User: An exposed tyrosine sits on a strand of the DUF7480 domain-containing protein from Enterobacterales. How does this 69-residue minibinder meet it?

Target: MRPDETAYVSKKGEKICFTIPEAEDYQPVYIAINPRGRPPGEQTFTQYPPLRVDNGWLCIPPSFYPFPDSSSVPFIVETILHSSATNKPARTFVAGVGLSNGRVYAVPLTNKEITR

Starting binder: MTALERVAEEAKRRGAEAYRLFTLVVLDLRSEAGNAEGRRRVNREYLRESGLDPRILSRVYEAVERELQ

Predicted complex (target, then binder):
């Protein structure tokens, strides 16, 4: 039973970025970005996204996903990170992203969002 | 199209949660840590609790194992 890890969220320039502790050589192989409450059959995701973890940060540029300047609901960001080392398991992260007037803040997640 | 590709496309049709689960299964089976019998049992229990149809989960796991063997 492995619950998802959670991440600190910050805005860096136009990118929305998440801290990845002990990142090592882990890189994303899956990401899903959806507003909270979107029906499961309507949720979108990307396999092998053109994103990378650099210096412990996974950053999402607007060219990959244009988060709105403001939203009445948070966005739930889920990612799977993979290491090419044969003895390392995949890592799963989830973050709640709040957006208000171009500012970004972390939003608490429900137990279902963390343990999925 | 390979068996793995067919399972991947089915998982994509079922949505983000199914594809996320498919991705975790594939990574587990390709990892030496995931080849240990105890880890496989734990991962199967996690997958069973995911809320996906158990028949679909079983076919995903079998097809992935067959393709990777």
């Amino acid at each position: 039973m492995r619950p998802d890890e959670t991440a600190y969220v910050s805005k860096k320039g136009e990118k929305i970025c998440f801290t990845i502790p002990e990142a090592e050589d882990y890189q994303p192989v899956y990401i899903a970005i959806n507003p909270r409450g979107r029906p499961p059959g309507e949720q979108t995701f990307t396999q092998y996204p053109p994103l990378r973890v650099d210096n412990g940060w996974l950053c999402i540029p607007p060219s990959f996903y244009p988060f709105p300047d403001s939203s009445s609901v948070p966005f739930i960001v889920e990612t799977i990170l993979h290491s090419s080392a044969t003895n390392k398991p995949a890592r799963t992260f989830v973050a709640g992203v709040g957006l208000s007037n171009g500012r970004v803040y972390a939003v608490p997640l429900t137990n279902k969002e963390i343990t999925r | 199209m390979t068996a793995l590709e067919r399972v991947a496309e089915e998982a994509k049709r079922r949505g983000a949660e199914a594809y996320r689960l498919f991705t975790l299964v594939v990574l587990d089976l390709r990892s030496e840590a995931g080849n240990a019998e105890g880890r496989r049992r734990v991962n199967r229990e996690y997958l069973r609790e995911s809320g996906l149809d158990p028949r679909i989960l079983s076919r995903v796991y079998e097809a992935v194992e067959r393709e990777l063997q």

Model: That tyrosine, target Y30, touches Y19 and R20 on binder helix 2 and hydrogen-bonds to the backbone of binder A16. Further along the helix, T23, L24 and L27 cover target I80, T92, H82 and A90. All structures and outcomes here are computed predictions, with no experimental test behind them.

User: What does Y19F/L57A do in the first round?

Model: Predicted binding is greatly improved, making this the parent, the design that further substitutions build on. Without the hydroxyl, binder F19 loses a hydrogen bond to target Q47 and contact with Y30, but still rests against F45 and Q47. Position 57, in helix 4, has no lasting target contact either way, while binder Y46 gains one with target M1. Neither substitution can be credited alone.

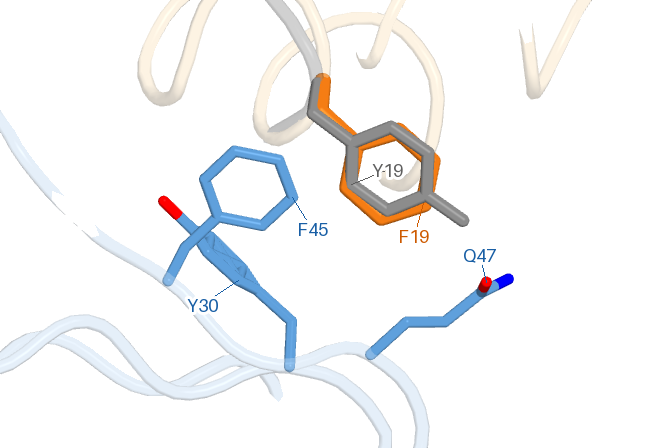
Y19F beside target Y30, F45 and Q47, with the old side chain gray, the new one orange and target residues blue. In every panel, a dashed line is a polar contact in that particular model; the text follows the consensus of the predictions, so the two can differ.

User: What about A16F/R20H?

Model: It is strongly disfavored by the calculation, with no reliable binding mode. In the parent, A16 nestles against target Q43 and F45, and R20 forms a salt bridge with target D4. Phenylalanine may crowd the first spot, and histidine may be too short for the second.

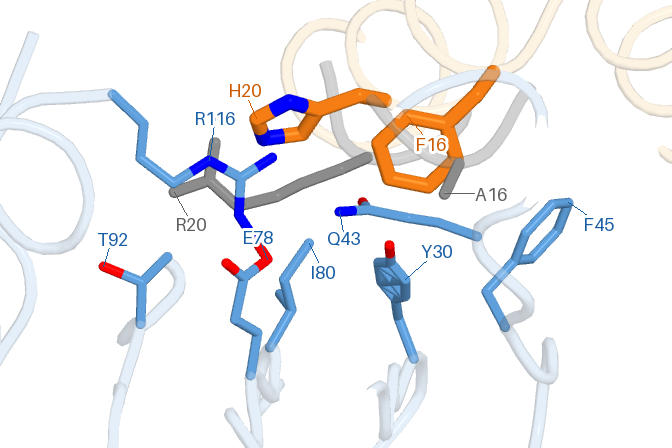
A16F/R20H overlaid on the parent's pose, near target Y30, Q43, F45 and R116.

User: And E17D/R20I?

Model: This scores far below the parent and cannot be placed with confidence. Binder E17, on helix 2, pairs with target R116 while lying near the like-charged E78. Aspartate keeps the charge with less reach, and isoleucine cannot replace R20's bridge to target D4, so both salt bridges may suffer.

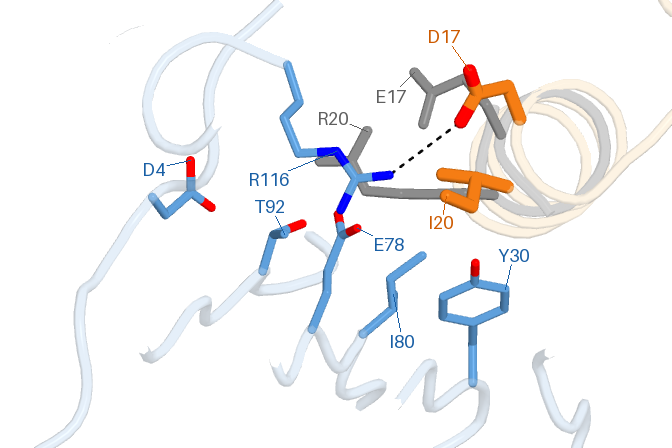
E17D/R20I with target D4, Y30, E78 and R116.

User: How does F19E/R20Q fare?

Model: Predicted binding is sharply reduced, and the pose is uncertain. Glutamate puts a charge where the binder's ring met target F45, probably a poor trade, while neutral glutamine cannot form a salt bridge with target D4.

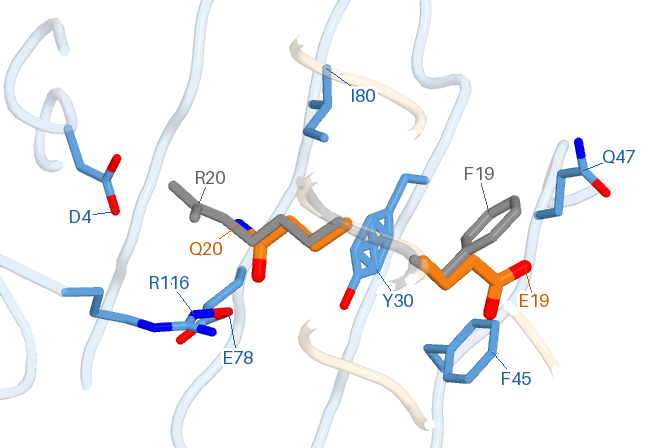
F19E/R20Q overlaid on the parent's pose, near target D4, Y30, F45 and Q47.

User: What happens with A16P/T23L?

Model: It is predicted to weaken binding greatly, leaving no dependable pose. Proline could disturb the backbone hydrogen bond to target Y30, and leucine may be too large where binder T23 meets target I80.

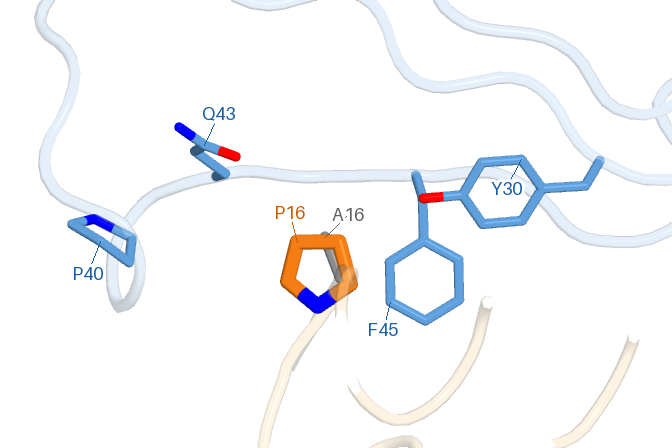
A16P among target Y30, P40, Q43 and F45.

User: And L24W/S31M?

Model: The pair scores far below the parent, without a clear placement. Binder L24 fits against target I80 and T92, where tryptophan may be too bulky. Binder S31, further along helix 2, only grazes the target's N87, K88 and P89 loop, so methionine's part is unclear.

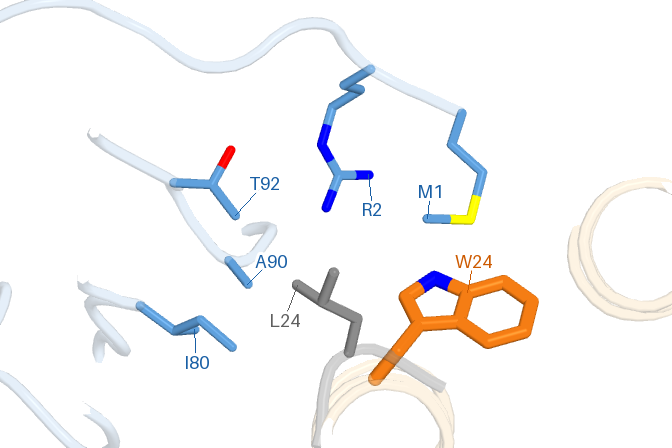
L24W overlaid on the parent's pose, near target I80, A90 and T92.

User: What does A16G/L24Q give?

Model: Predicted binding is much reduced, and no trustworthy complex emerges. Glycine removes the methyl group facing target Q43 and F45 and may loosen the helix. Glutamine brings a polar amide to hydrophobic target I80, which probably suits leucine better.

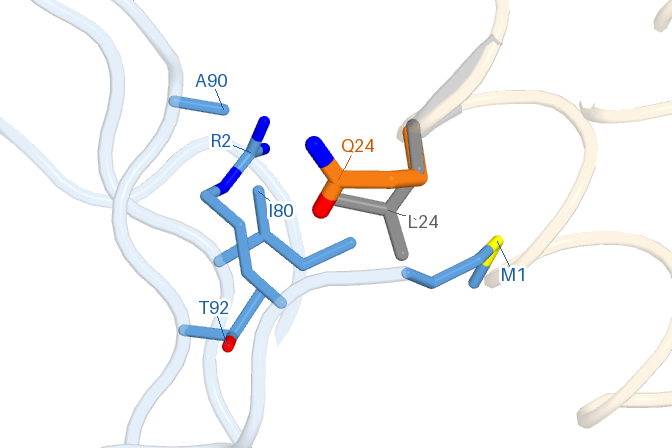
L24Q overlaid on the parent's pose, near target I80, A90 and T92.

User: And A16G/E49A?

Model: The calculation strongly disfavors it, again leaving the pose unresolved. Binder E49, in helix 3, only brushes target M1. That points suspicion at the glycine, although A16G is not isolated here.

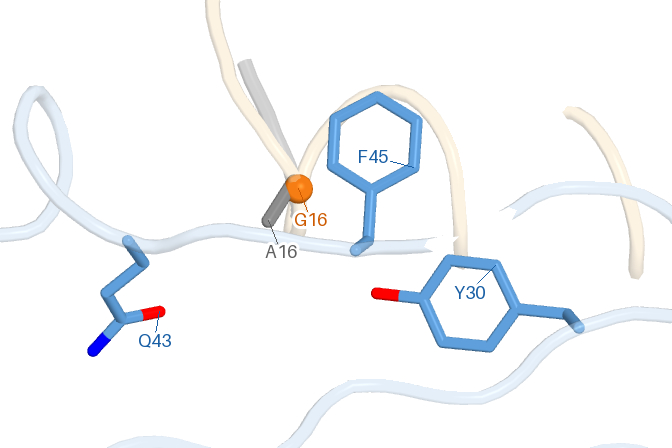
A16G beside target Y30, Q43 and F45.

User: What about R20W/L24W?

Model: It scores far below the parent. Binder W20 lies against target Y30, I80, T92 and R116 but lacks the bridge to D4, and binder W24 trades target I80 for A90. Binder Y46 gains a hydrogen bond to the backbone of target R116, while binder D28 loses its salt bridge with target R2. The new packing apparently does not make up for what is lost.

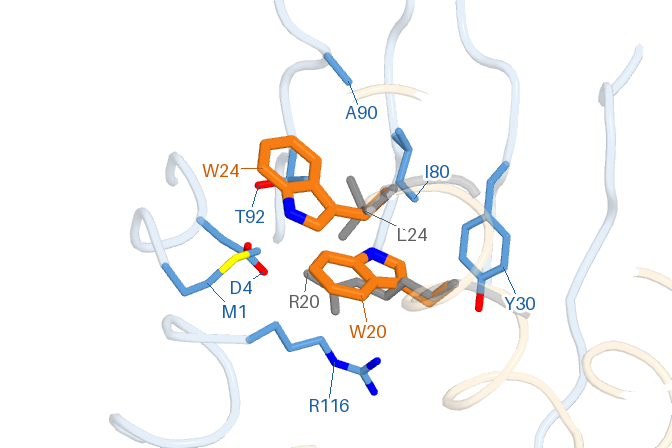
R20W/L24W with target D4, Y30, I80, A90, T92 and R116.

User: How does L47R/S58R do?

Model: Predicted binding is improved, and this becomes the parent. Neither position, in helices 3 and 4 respectively, consistently touches the target before or after, so direct contacts do not explain the gain.

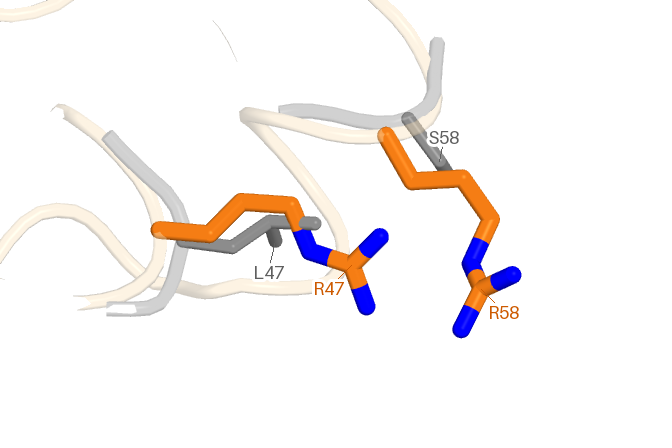
L47R/S58R, with no target residue near enough to draw.

User: And G15I/Y46L?

Model: This is predicted to weaken binding greatly, with no convincing pose. Binder G15 sits in a loop skimming target F45, and branched isoleucine may strain that turn. In helix 3, leucine replaces the ring that lies against target M1. Either could be responsible.

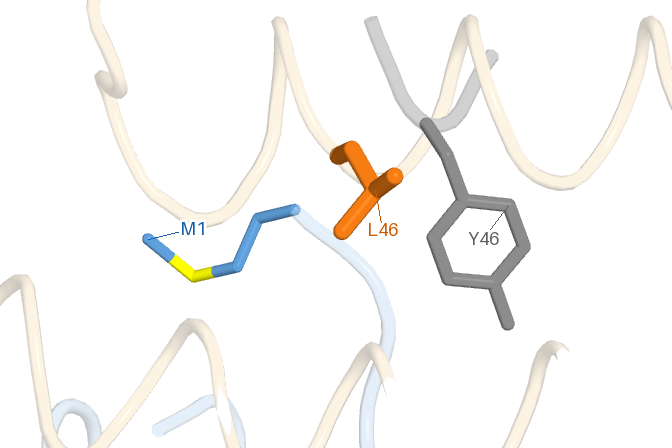
Y46L beside target M1.

User: What comes of L27W/D28L?

Model: It is heavily disfavored, and its placement is unreliable. Tryptophan may overfill the space binder L27 occupies against target H82 and A90, and leucine at 28 removes the charge that pairs with target R2.

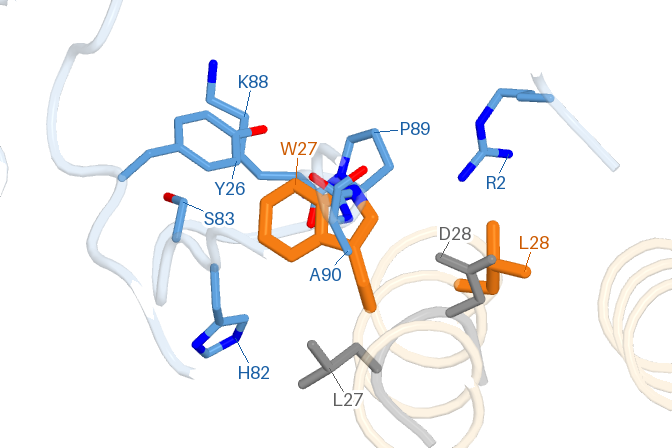
L27W/D28L overlaid on the parent's pose, near target R2, H82 and A90.

User: And R20K/L24W?

Model: Predicted binding is reduced. In this parent, R20 contacts target Y30, I80 and the like-charged R116, without the D4 bridge. Lysine keeps Y30 and I80 and forms salt bridges with target D4 and E78. Binder W24 leaves target I80, touching M1, R2, T92 and R116. Elsewhere, binder D28 gains a hydrogen bond to the backbone of target A90, and binder E49 replaces S50 against target M1. Losing leucine's fit may outweigh the new bonds, but the substitutions cannot be separated.

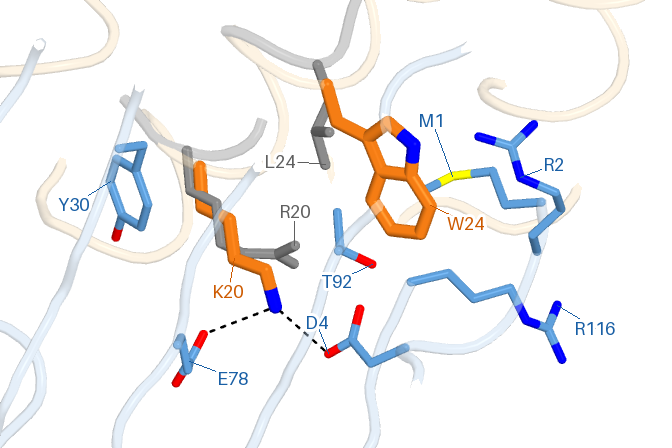
R20K/L24W with target M1, R2, D4, Y30, E78 and T92.

User: What does F19Y/Y46F do?

Model: Predicted binding is essentially unchanged, so the parent stays. Binder Y19 regains the hydrogen bond to target Q47, and F46 still meets target M1, though binder S50 no longer does. Either ring seems acceptable at both positions, which cautions against crediting Y19F for the first round.

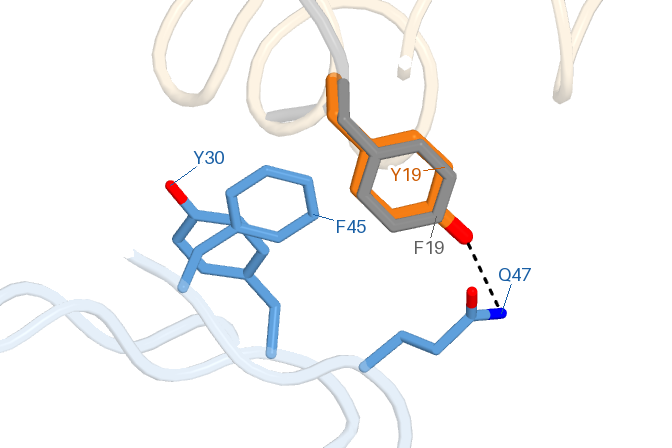
F19Y beside target Y30, F45 and Q47.

User: And F19Y/R20V?

Model: It scores far below the parent, with no reliable pose. Since tyrosine at 19 appears tolerated in the previous round, valine is the likelier cause: it is short, uncharged and probably unable to span target Y30, I80 and R116.

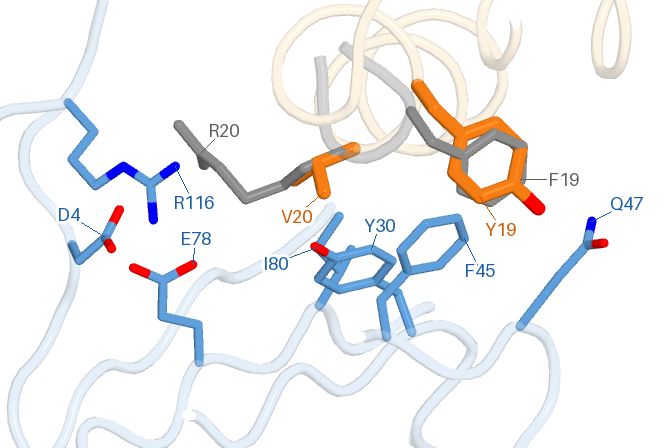
F19Y/R20V overlaid on the parent's pose, near target Y30, F45, I80 and R116.

User: How about V25Q/S31E?

Model: The pair is predicted to strengthen binding and is carried forward. Where serine barely reaches the target loop, binder E31 lies against N87 and K88 and hydrogen-bonds to their backbone, as suits a longer side chain ending in a carboxylate. Position 25, also on helix 2, makes no persistent target contact either way. E31 is the plausible contributor, though Q25 may help too.

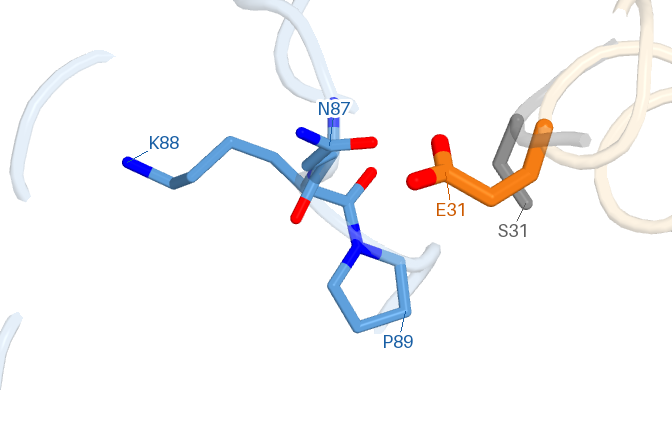
S31E beside target N87, K88 and P89.

User: Which design is best overall, and what does this target want?

Model: The best carries Y19F/V25Q/S31E/L47R/L57A/S58R and scores far above the start, with a confidently predicted interface.

Final binder: MTALERVAEEAKRRGAEAFRLFTLQVLDLREEAGNAEGRRRVNREYRRESGLDPRIARRVYEAVERELQ

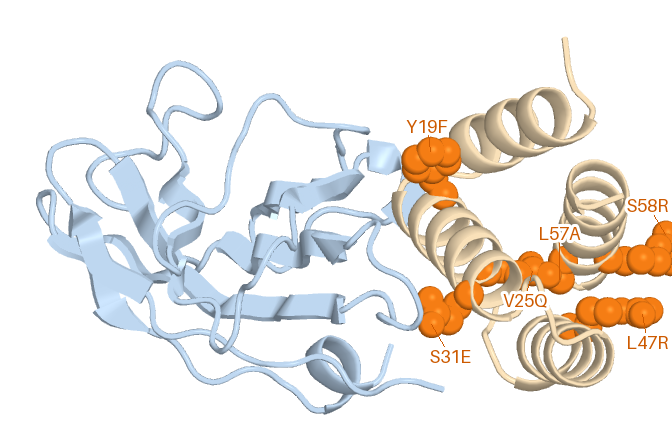
The final complex, with the target pale blue, the binder pale orange and side chains that differ from the start as orange spheres.

The predictions favor an interface carried by binder helix 2. It has a small alanine at 16 and an aromatic ring at 19 against target Y30 and F45, then a long arginine at 20 across target Y30 and I80. Moderately sized T23, L24 and L27 cover target I80, T92, H82 and A90. Acidic D28 pairs with target R2, and E31 reaches the backbone of target N87 and K88. At the edges, binder K12 meets target F45 and Q47, while binder E45, S50 and an aromatic at 46 hold target M1.

Because the substitutions come in pairs, what to avoid is an inference. The calculation disfavors variants that replace R20, put glycine, proline or bulk at 16, place an acid at 19, make 24 polar, put tryptophan at 24 or 27, or remove the acid at 28.